Designing a minibinder against a Streptomyces anti-sigma factor antagonist

This site on the Streptomyces anti-sigma factor antagonist posed a mixed chemical problem. Leucine and valine side chains lay beside arginines, acidic residues and neutral polar groups, so a binder had to cover nonpolar surface without stranding the charges around it. Every structure and outcome described here was computed, and none was tested at the bench.

Target sequence: MSDVPSIVRTLAGSCLVGRVIGEMDYLTRPACLTLFGDLIATRHPCVVLDLSGVTFCDSAGLNALLAAHRIATSNRASLVLACVPPQLRRVLELTGADQVLTVHDTVAEAVAALGGEPLPDPS

Starting binder, 71 residues: SVDFAGLSLEEVREKFSPVFAKYPQFLNEGGLRLMQELAKKGAKIKEREKLTDRQTYEDVSYAFAVLPEQQ

Predicted structure:
């Protein structure tokens, strides 16, 4: 129980951006599912999972992402991925999961594609 | 250097034997053909991204582990 993942939330127009930090694996899968479910429960029509802070992902982590997508779809929300680590991106391609989970290179691209507005520039 | 694109079913069984040892229920024609298909796709990615044999082996093994669990 040493590596509980966390999510940092940011709003971008109609999109809720959740930056996932930590490990997505067999041990953390229940925590991941809870965190993803909580994001979807906010009822934003667009959810972006920013994976730039993910340090490890195994098959259980991938299954958690697919489950989150199903939950989002059941709640009439679009869930997409951004900043996917290179190995996971290749695995998504190999398995065909990229036909289910839309992937963008950056959070900004994901938000623009879903019709959300970028975060305001702080000044 | 491993030719992932041209592996026969026998070659697949040999090269990915550690994976089949972990998932012996898939050491059959269906599982061998699935791994063969994944290795062929892995070869295309290897060429496109200039990956090593080790990276390609790991990607294919990971993908295999995910697909049987989803069934």
């Amino acid at each position: 129980m040493s590596d509980v993942p966390s999510i940092v939330r940011t709003l971008a127009g109609s999109c809720l951006v959740g930056r996932v930090i930590g490990e997505m694996d067999y041990l953390t899968r229940p925590a991941c599912l809870t965190l993803f479910g909580d994001l979807i429960a906010t009822r934003h029509p667009c959810v972006v999972l920013d994976l730039s802070g993910v340090t490890f992902c195994d098959s259980a982590g991938l299954n958690a992402l697919l489950a989150a997508h199903r939950i989002a779809t059941s709640n009439r929300a679009s869930l997409v991925l951004a900043c996917v680590p290179p190995q996971l991106r290749r695995v998504l391609e190999l398995t065909g999961a990229d036909q289910v989970l839309t992937v963008h290179d950056t959070v900004a691209e994901a938000v623009a594609a879903l019709g959300g507005e970028p975060l305001p520039d702080p000044s | 250097s491993v030719d992932f694109a041209g592996l026969s079913l026998e070659e697949v069984r040999e090269k990915f034997s550690p994976v089949f040892a972990k998932y012996p229920q898939f050491l059959n024609e269906g599982g061998l053909r699935l791994m063969q298909e994944l290795a062929k796709k892995g070869a295309k990615i290897k060429e496109r991204e200039k990956l090593t044999d080790r990276q390609t082996y790991e990607d294919v093994s990971y993908a295999f582990a995910v697909l049987p669990e989803q069934q």

In the starting model, the binder's second helix met target R90, E93 and L94, while its third helix ran from target Q87 and R90 across to target S59 and N63. Each round mutated the reference, meaning the best design so far. Residues belong to the binder unless labelled as the target's.

1. The E69D variant's predicted affinity for the target was maintained. On the third helix, E69 had hydrogen-bonded to target S59 and N63, whereas the shorter aspartate only grazed the latter. Those bonds seemed dispensable, and the starting design remained the reference.

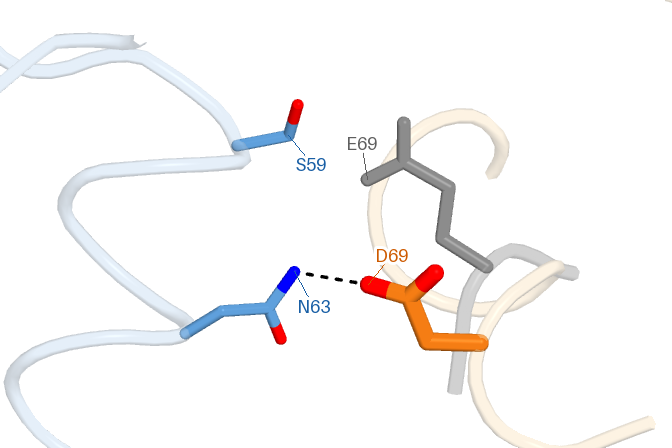
E69D beside target S59 and N63, with the old side chain gray, the new one orange and target residues blue. Each close-up shows one of several predicted models, with close polar atoms joined by dashes; the text counts only contacts that most of the models share.

2. Given Y62N, the model expected essentially unaltered binding. This third-helix tyrosine had rested against target C57, D58 and V91 and hydrogen-bonded to the backbone of the first two. Asparagine retained only target V91, and L67 lost target T95, suggesting that the ring's extra contacts brought little net benefit. The mutation was not kept.

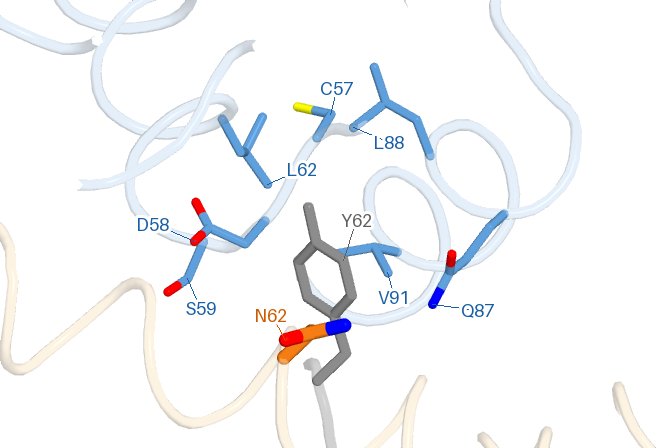
Y62N among target C57, D58, S59, L62, Q87, L88 and V91.

3. Following E49R and A63M, predicted affinity fell far below the reference's. E49, on the second helix, had formed a salt bridge with target R90, and A63, on the third, had touched target L94. The variant could not be placed reliably; charge repulsion, crowding or both may have been responsible.

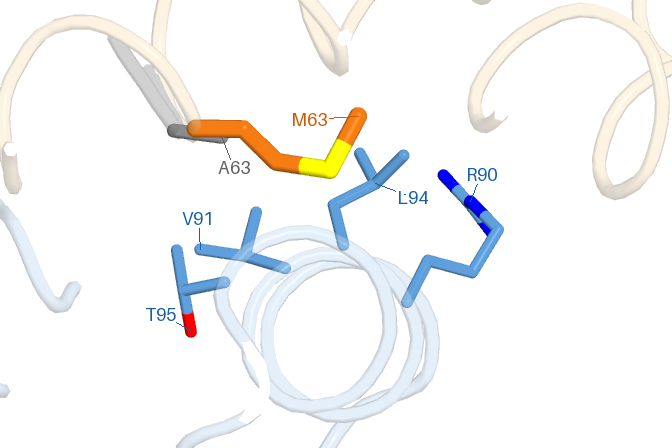
A63M overlaid on the reference pose, near target R90, V91, L94 and T95.

4. The D59P variant's computed affinity decreased sharply. D59 had hydrogen-bonded to target Q87 and paired with target R90, and no dependable binding mode remained. Proline removed the charge and probably also disturbed the third helix, since it lacks a backbone amide hydrogen.

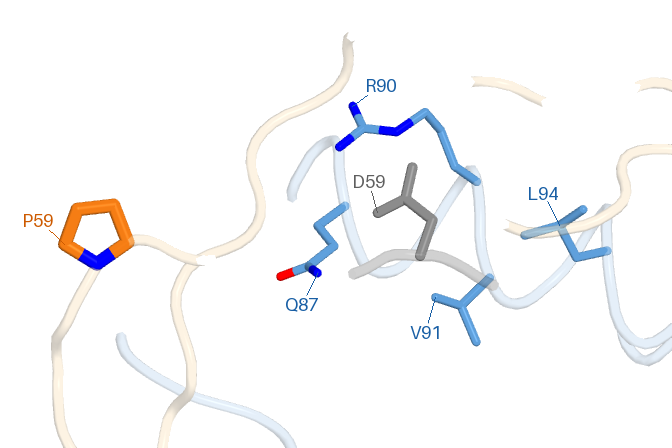
D59P overlaid on the reference pose, near target Q87, R90, V91 and L94.

5. With L67V, expected binding was about the same. The shorter side chain lost leucine's steady contact with target T95, which apparently contributed little from this third-helix position. The reference kept L67.

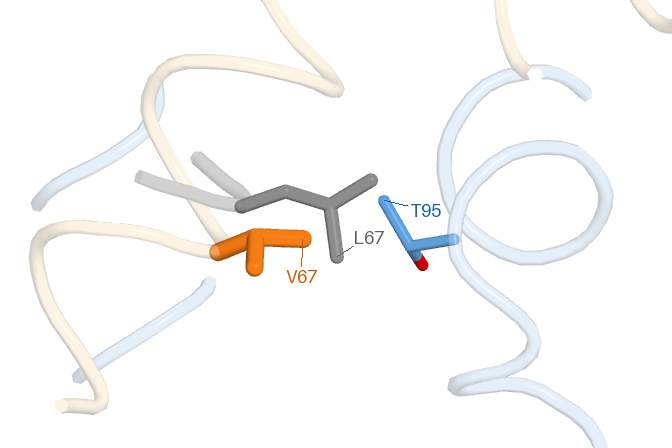
L67V beside target T95.

6. Modelled affinity after R48Y dropped steeply relative to the reference. R48 had reached from the second helix to form a salt bridge with target E93. Neutral tyrosine could not replace that charge pairing, a likely reason why the complex became uncertain.

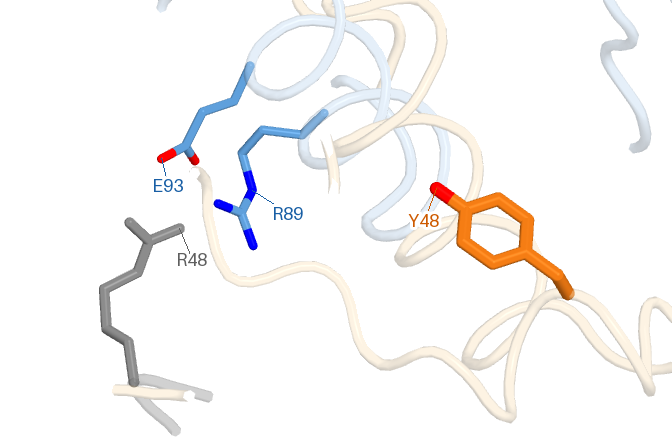
R48Y overlaid on the reference pose, near target R89 and E93.

7. The variant carrying E49K and E58I had greatly decreased predicted affinity. Its placement was unreliable, but lysine reversed the charge that had attracted target R90. E58, on the third helix, had only brushed target Q87, making E49K the likelier cause, although neither mutation was tested alone.

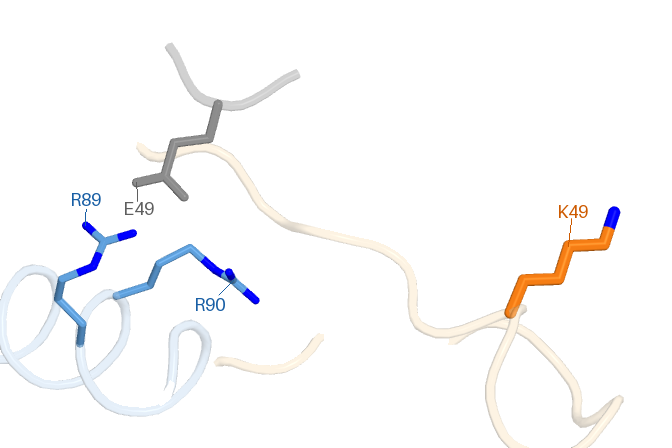
E49K overlaid on the reference pose, near target R89 and R90.

8. Given R48W and A63S, the model expected much diminished binding and found no convincing arrangement. Tryptophan removed the charge that had paired with target E93, while serine introduced a hydroxyl where alanine had met the nonpolar target L94. Either could have hurt.

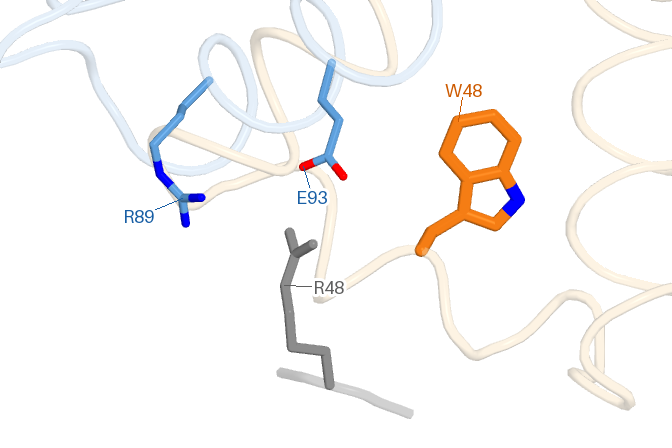
R48W overlaid on the reference pose, near target R89 and E93.

9. Following A63K, computed affinity fell far below the reference's. Alanine's methyl group had fitted against target L94, whereas the lysine variant had no trustworthy placement. A long, charged side chain probably suited neither the space nor its nonpolar character.

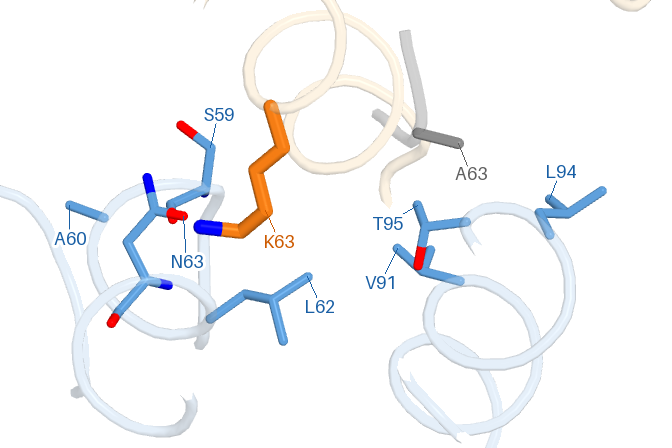
A63K overlaid on the reference pose, with target residues including L62, V91, L94 and T95.

10. With L38E and E69M, the variant's predicted affinity decreased greatly, and its pose was uncertain. L38, on the second helix, had lightly touched target L94, so a charge there may have disrupted nonpolar packing. Methionine gave up the polar group that had bonded to target S59 and N63. The two effects could not be separated.

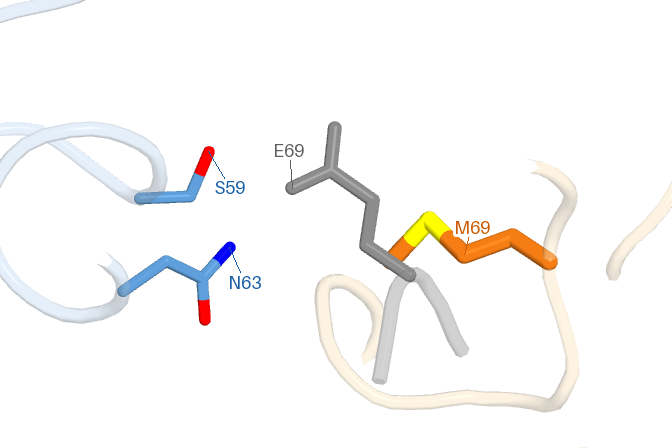
E69M overlaid on the reference pose, near target S59 and N63.

11. Given E69S, the model expected roughly unaltered binding. Serine kept a hydrogen bond to target N63 but lost the one to target S59, and Y62 gained contact with target Q87. A smaller polar residue again seemed sufficient, but the reference stayed unchanged.

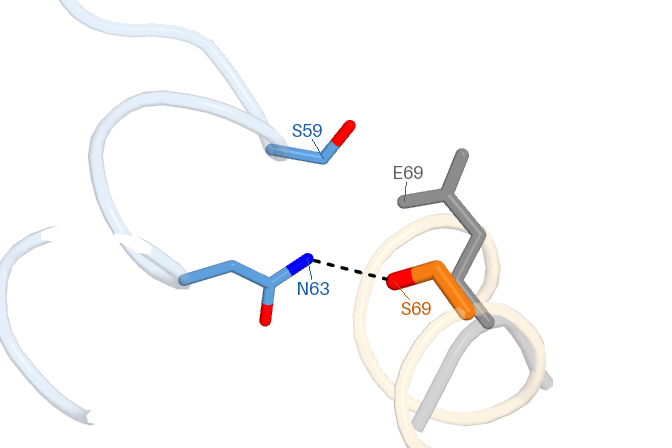
E69S beside target S59 and N63.

12. Predicted affinity after D59E and V66Q decreased sharply against the reference. Glutamate preserved the salt bridge to target R90 but lost the hydrogen bond to target Q87. On the third helix, glutamine touched target S59, L62 and T95 as valine had, possibly burying a polar amide at a cost. New bonds from K41 and Y62 to the target backbone did not compensate, and E69 lost its bond to target S59. Neither mutation could be singled out.

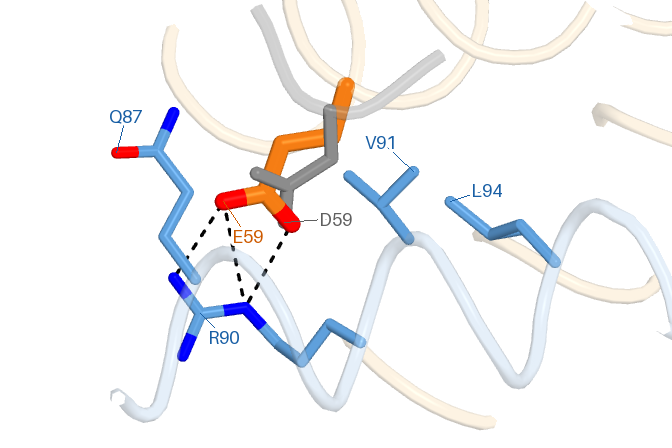
D59E among target Q87, R90, V91 and L94.

13. The A63L variant's modelled affinity fell steeply. Alanine's contact with target L94 gave way to an unresolved complex. Because leucine is nonpolar and favors helices, the loss pointed to size as a constraint, consistent with the lysine and methionine variants.

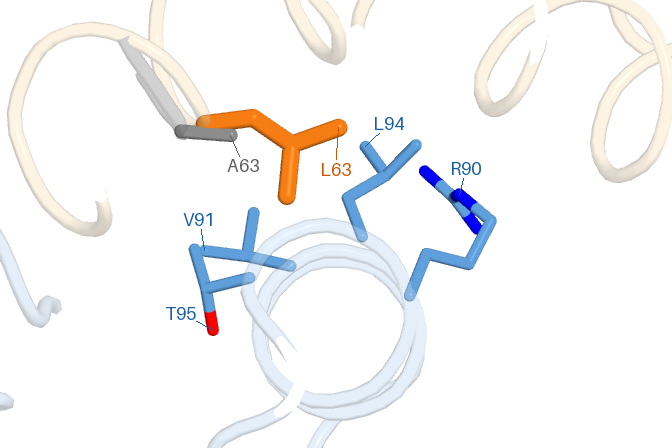
A63L overlaid on the reference pose, near target R90, V91, L94 and T95.

14. Given K41R and D59F, the model expected far weaker binding. On the second helix, K41 had only grazed target L94, whereas arginine lay against it and bonded to its backbone. Phenylalanine touched target R90 and L94 but surrendered the salt bridge to target R90 and the hydrogen bond to target Q87. Those losses plausibly outweighed the added packing, though the mutations were not separated.

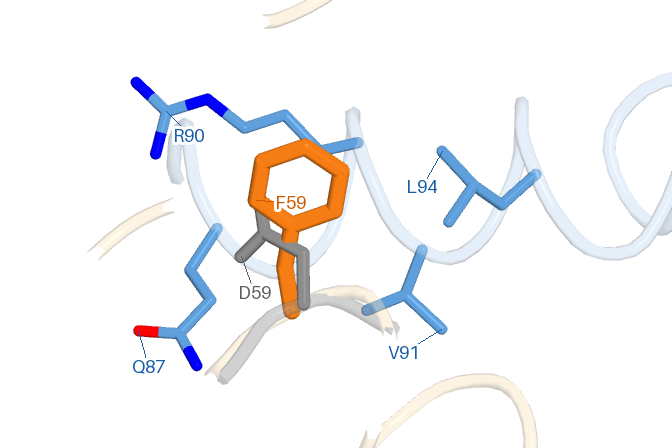
D59F among target Q87, R90, V91 and L94.

15. Following Y62M, predicted affinity increased, and the variant became the reference. Methionine kept contact with target C57, D58 and V91 and added target S59, although tyrosine's hydrogen bonds vanished, as did the bond from E69 to target S59. A flexible nonpolar chain may have fitted this surface better than either a rigid ring or a short amide.

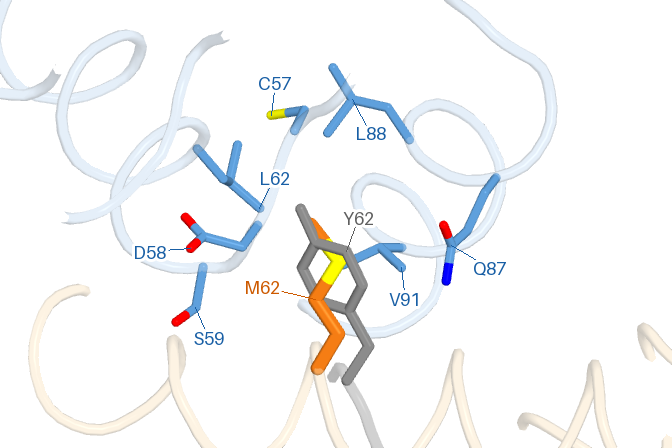
Y62M among target C57, D58, S59, L62, Q87, L88 and V91.

16. The variant with K15L and N28T maintained its computed affinity. Neither position, on the first helix and in a loop respectively, held a steady target contact before or after. Neither mutation was carried forward.

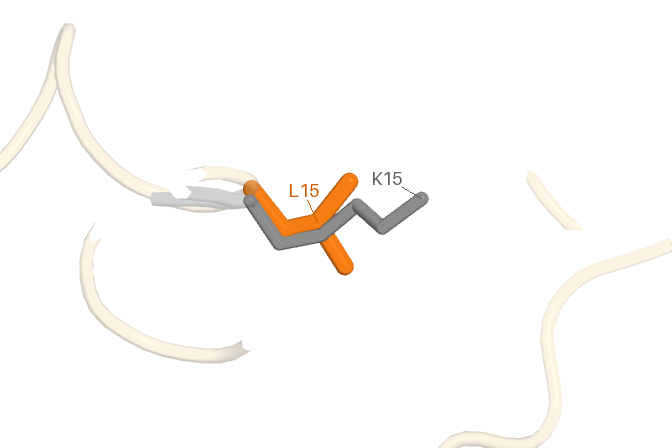
K15L, with no target residue near enough to be drawn.

17. Given I45A, expected binding was little changed. On the second helix, I45 had lain against target R90, E93 and L94; alanine scarcely reached target R90, and D59 also lost its packing against that residue. The contacts did not explain this tolerance. The reference retained I45.

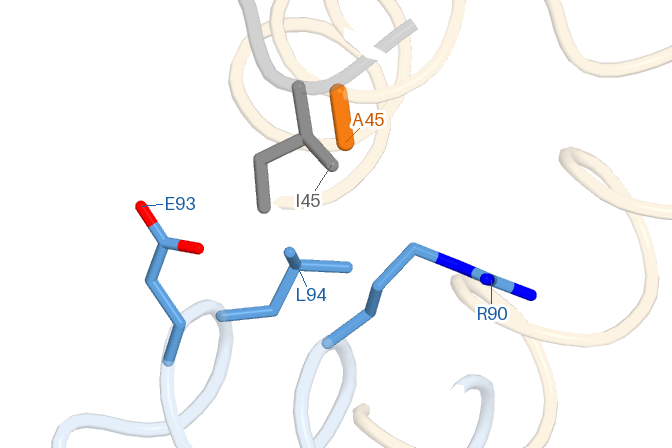
I45A beside target R90, E93 and L94.

18. Following E37A and P68V, predicted affinity rose above the reference's, and both were kept. Neither position steadily contacted the target before or after. Elsewhere, the V66 backbone gained a hydrogen bond to target N63, E69 regained its bond to target S59, and M62 lost contact with target C57. Replacing proline may have regularized the end of the third helix, but E37A on the second helix could also have contributed.

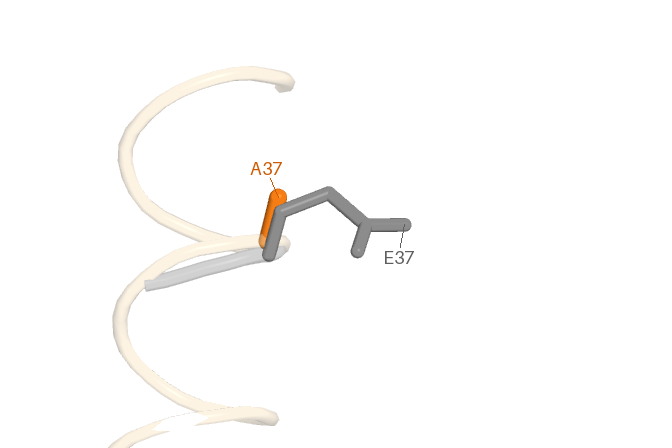
E37A, with no target residue near enough to be drawn.

The best design combined E37A, Y62M and P68V. It was predicted to bind far better than the starting design, with a confidently modelled interface.

Final sequence: SVDFAGLSLEEVREKFSPVFAKYPQFLNEGGLRLMQALAKKGAKIKEREKLTDRQTYEDVSMAFAVLVEQQ

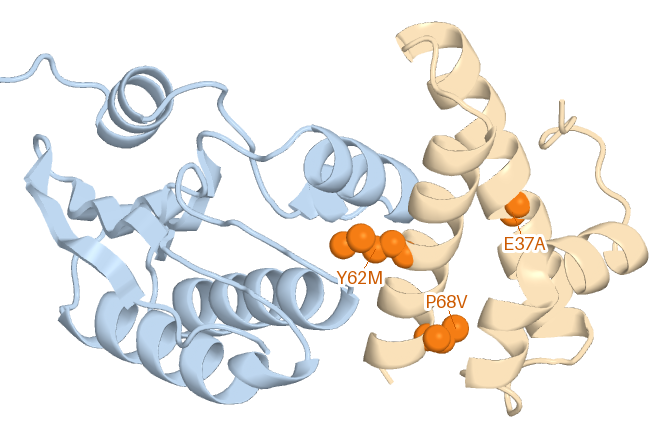
The whole final complex, with the target pale blue, the binder pale orange and side chains that differ from the start as orange spheres.

The predictions favored complementary charges around a closely fitted nonpolar patch. In the final model, R48 paired with target E93, E49 with target R89 and R90, and D59 with target R90 while hydrogen-bonding to target Q87. Every variant that altered one of these fared far worse, though often alongside a second mutation. That argued for a positive side chain at 48, an acid at 49 and aspartate at 59.

Within the patch, the predictions favored a small alanine at 63 against target L94 and a flexible methionine at 62 against target V91. Valine at 66 covered target L62 and T95, though its importance was never isolated. Positions 45, 67 and 69 tolerated smaller side chains, and alanine at 37 with valine at 68 helped as a pair without steady target contact. The changes to avoid, by these predictions, were bulk at 63, aromatics at 48, positive charge at 49, and proline or loss of the acid at 59.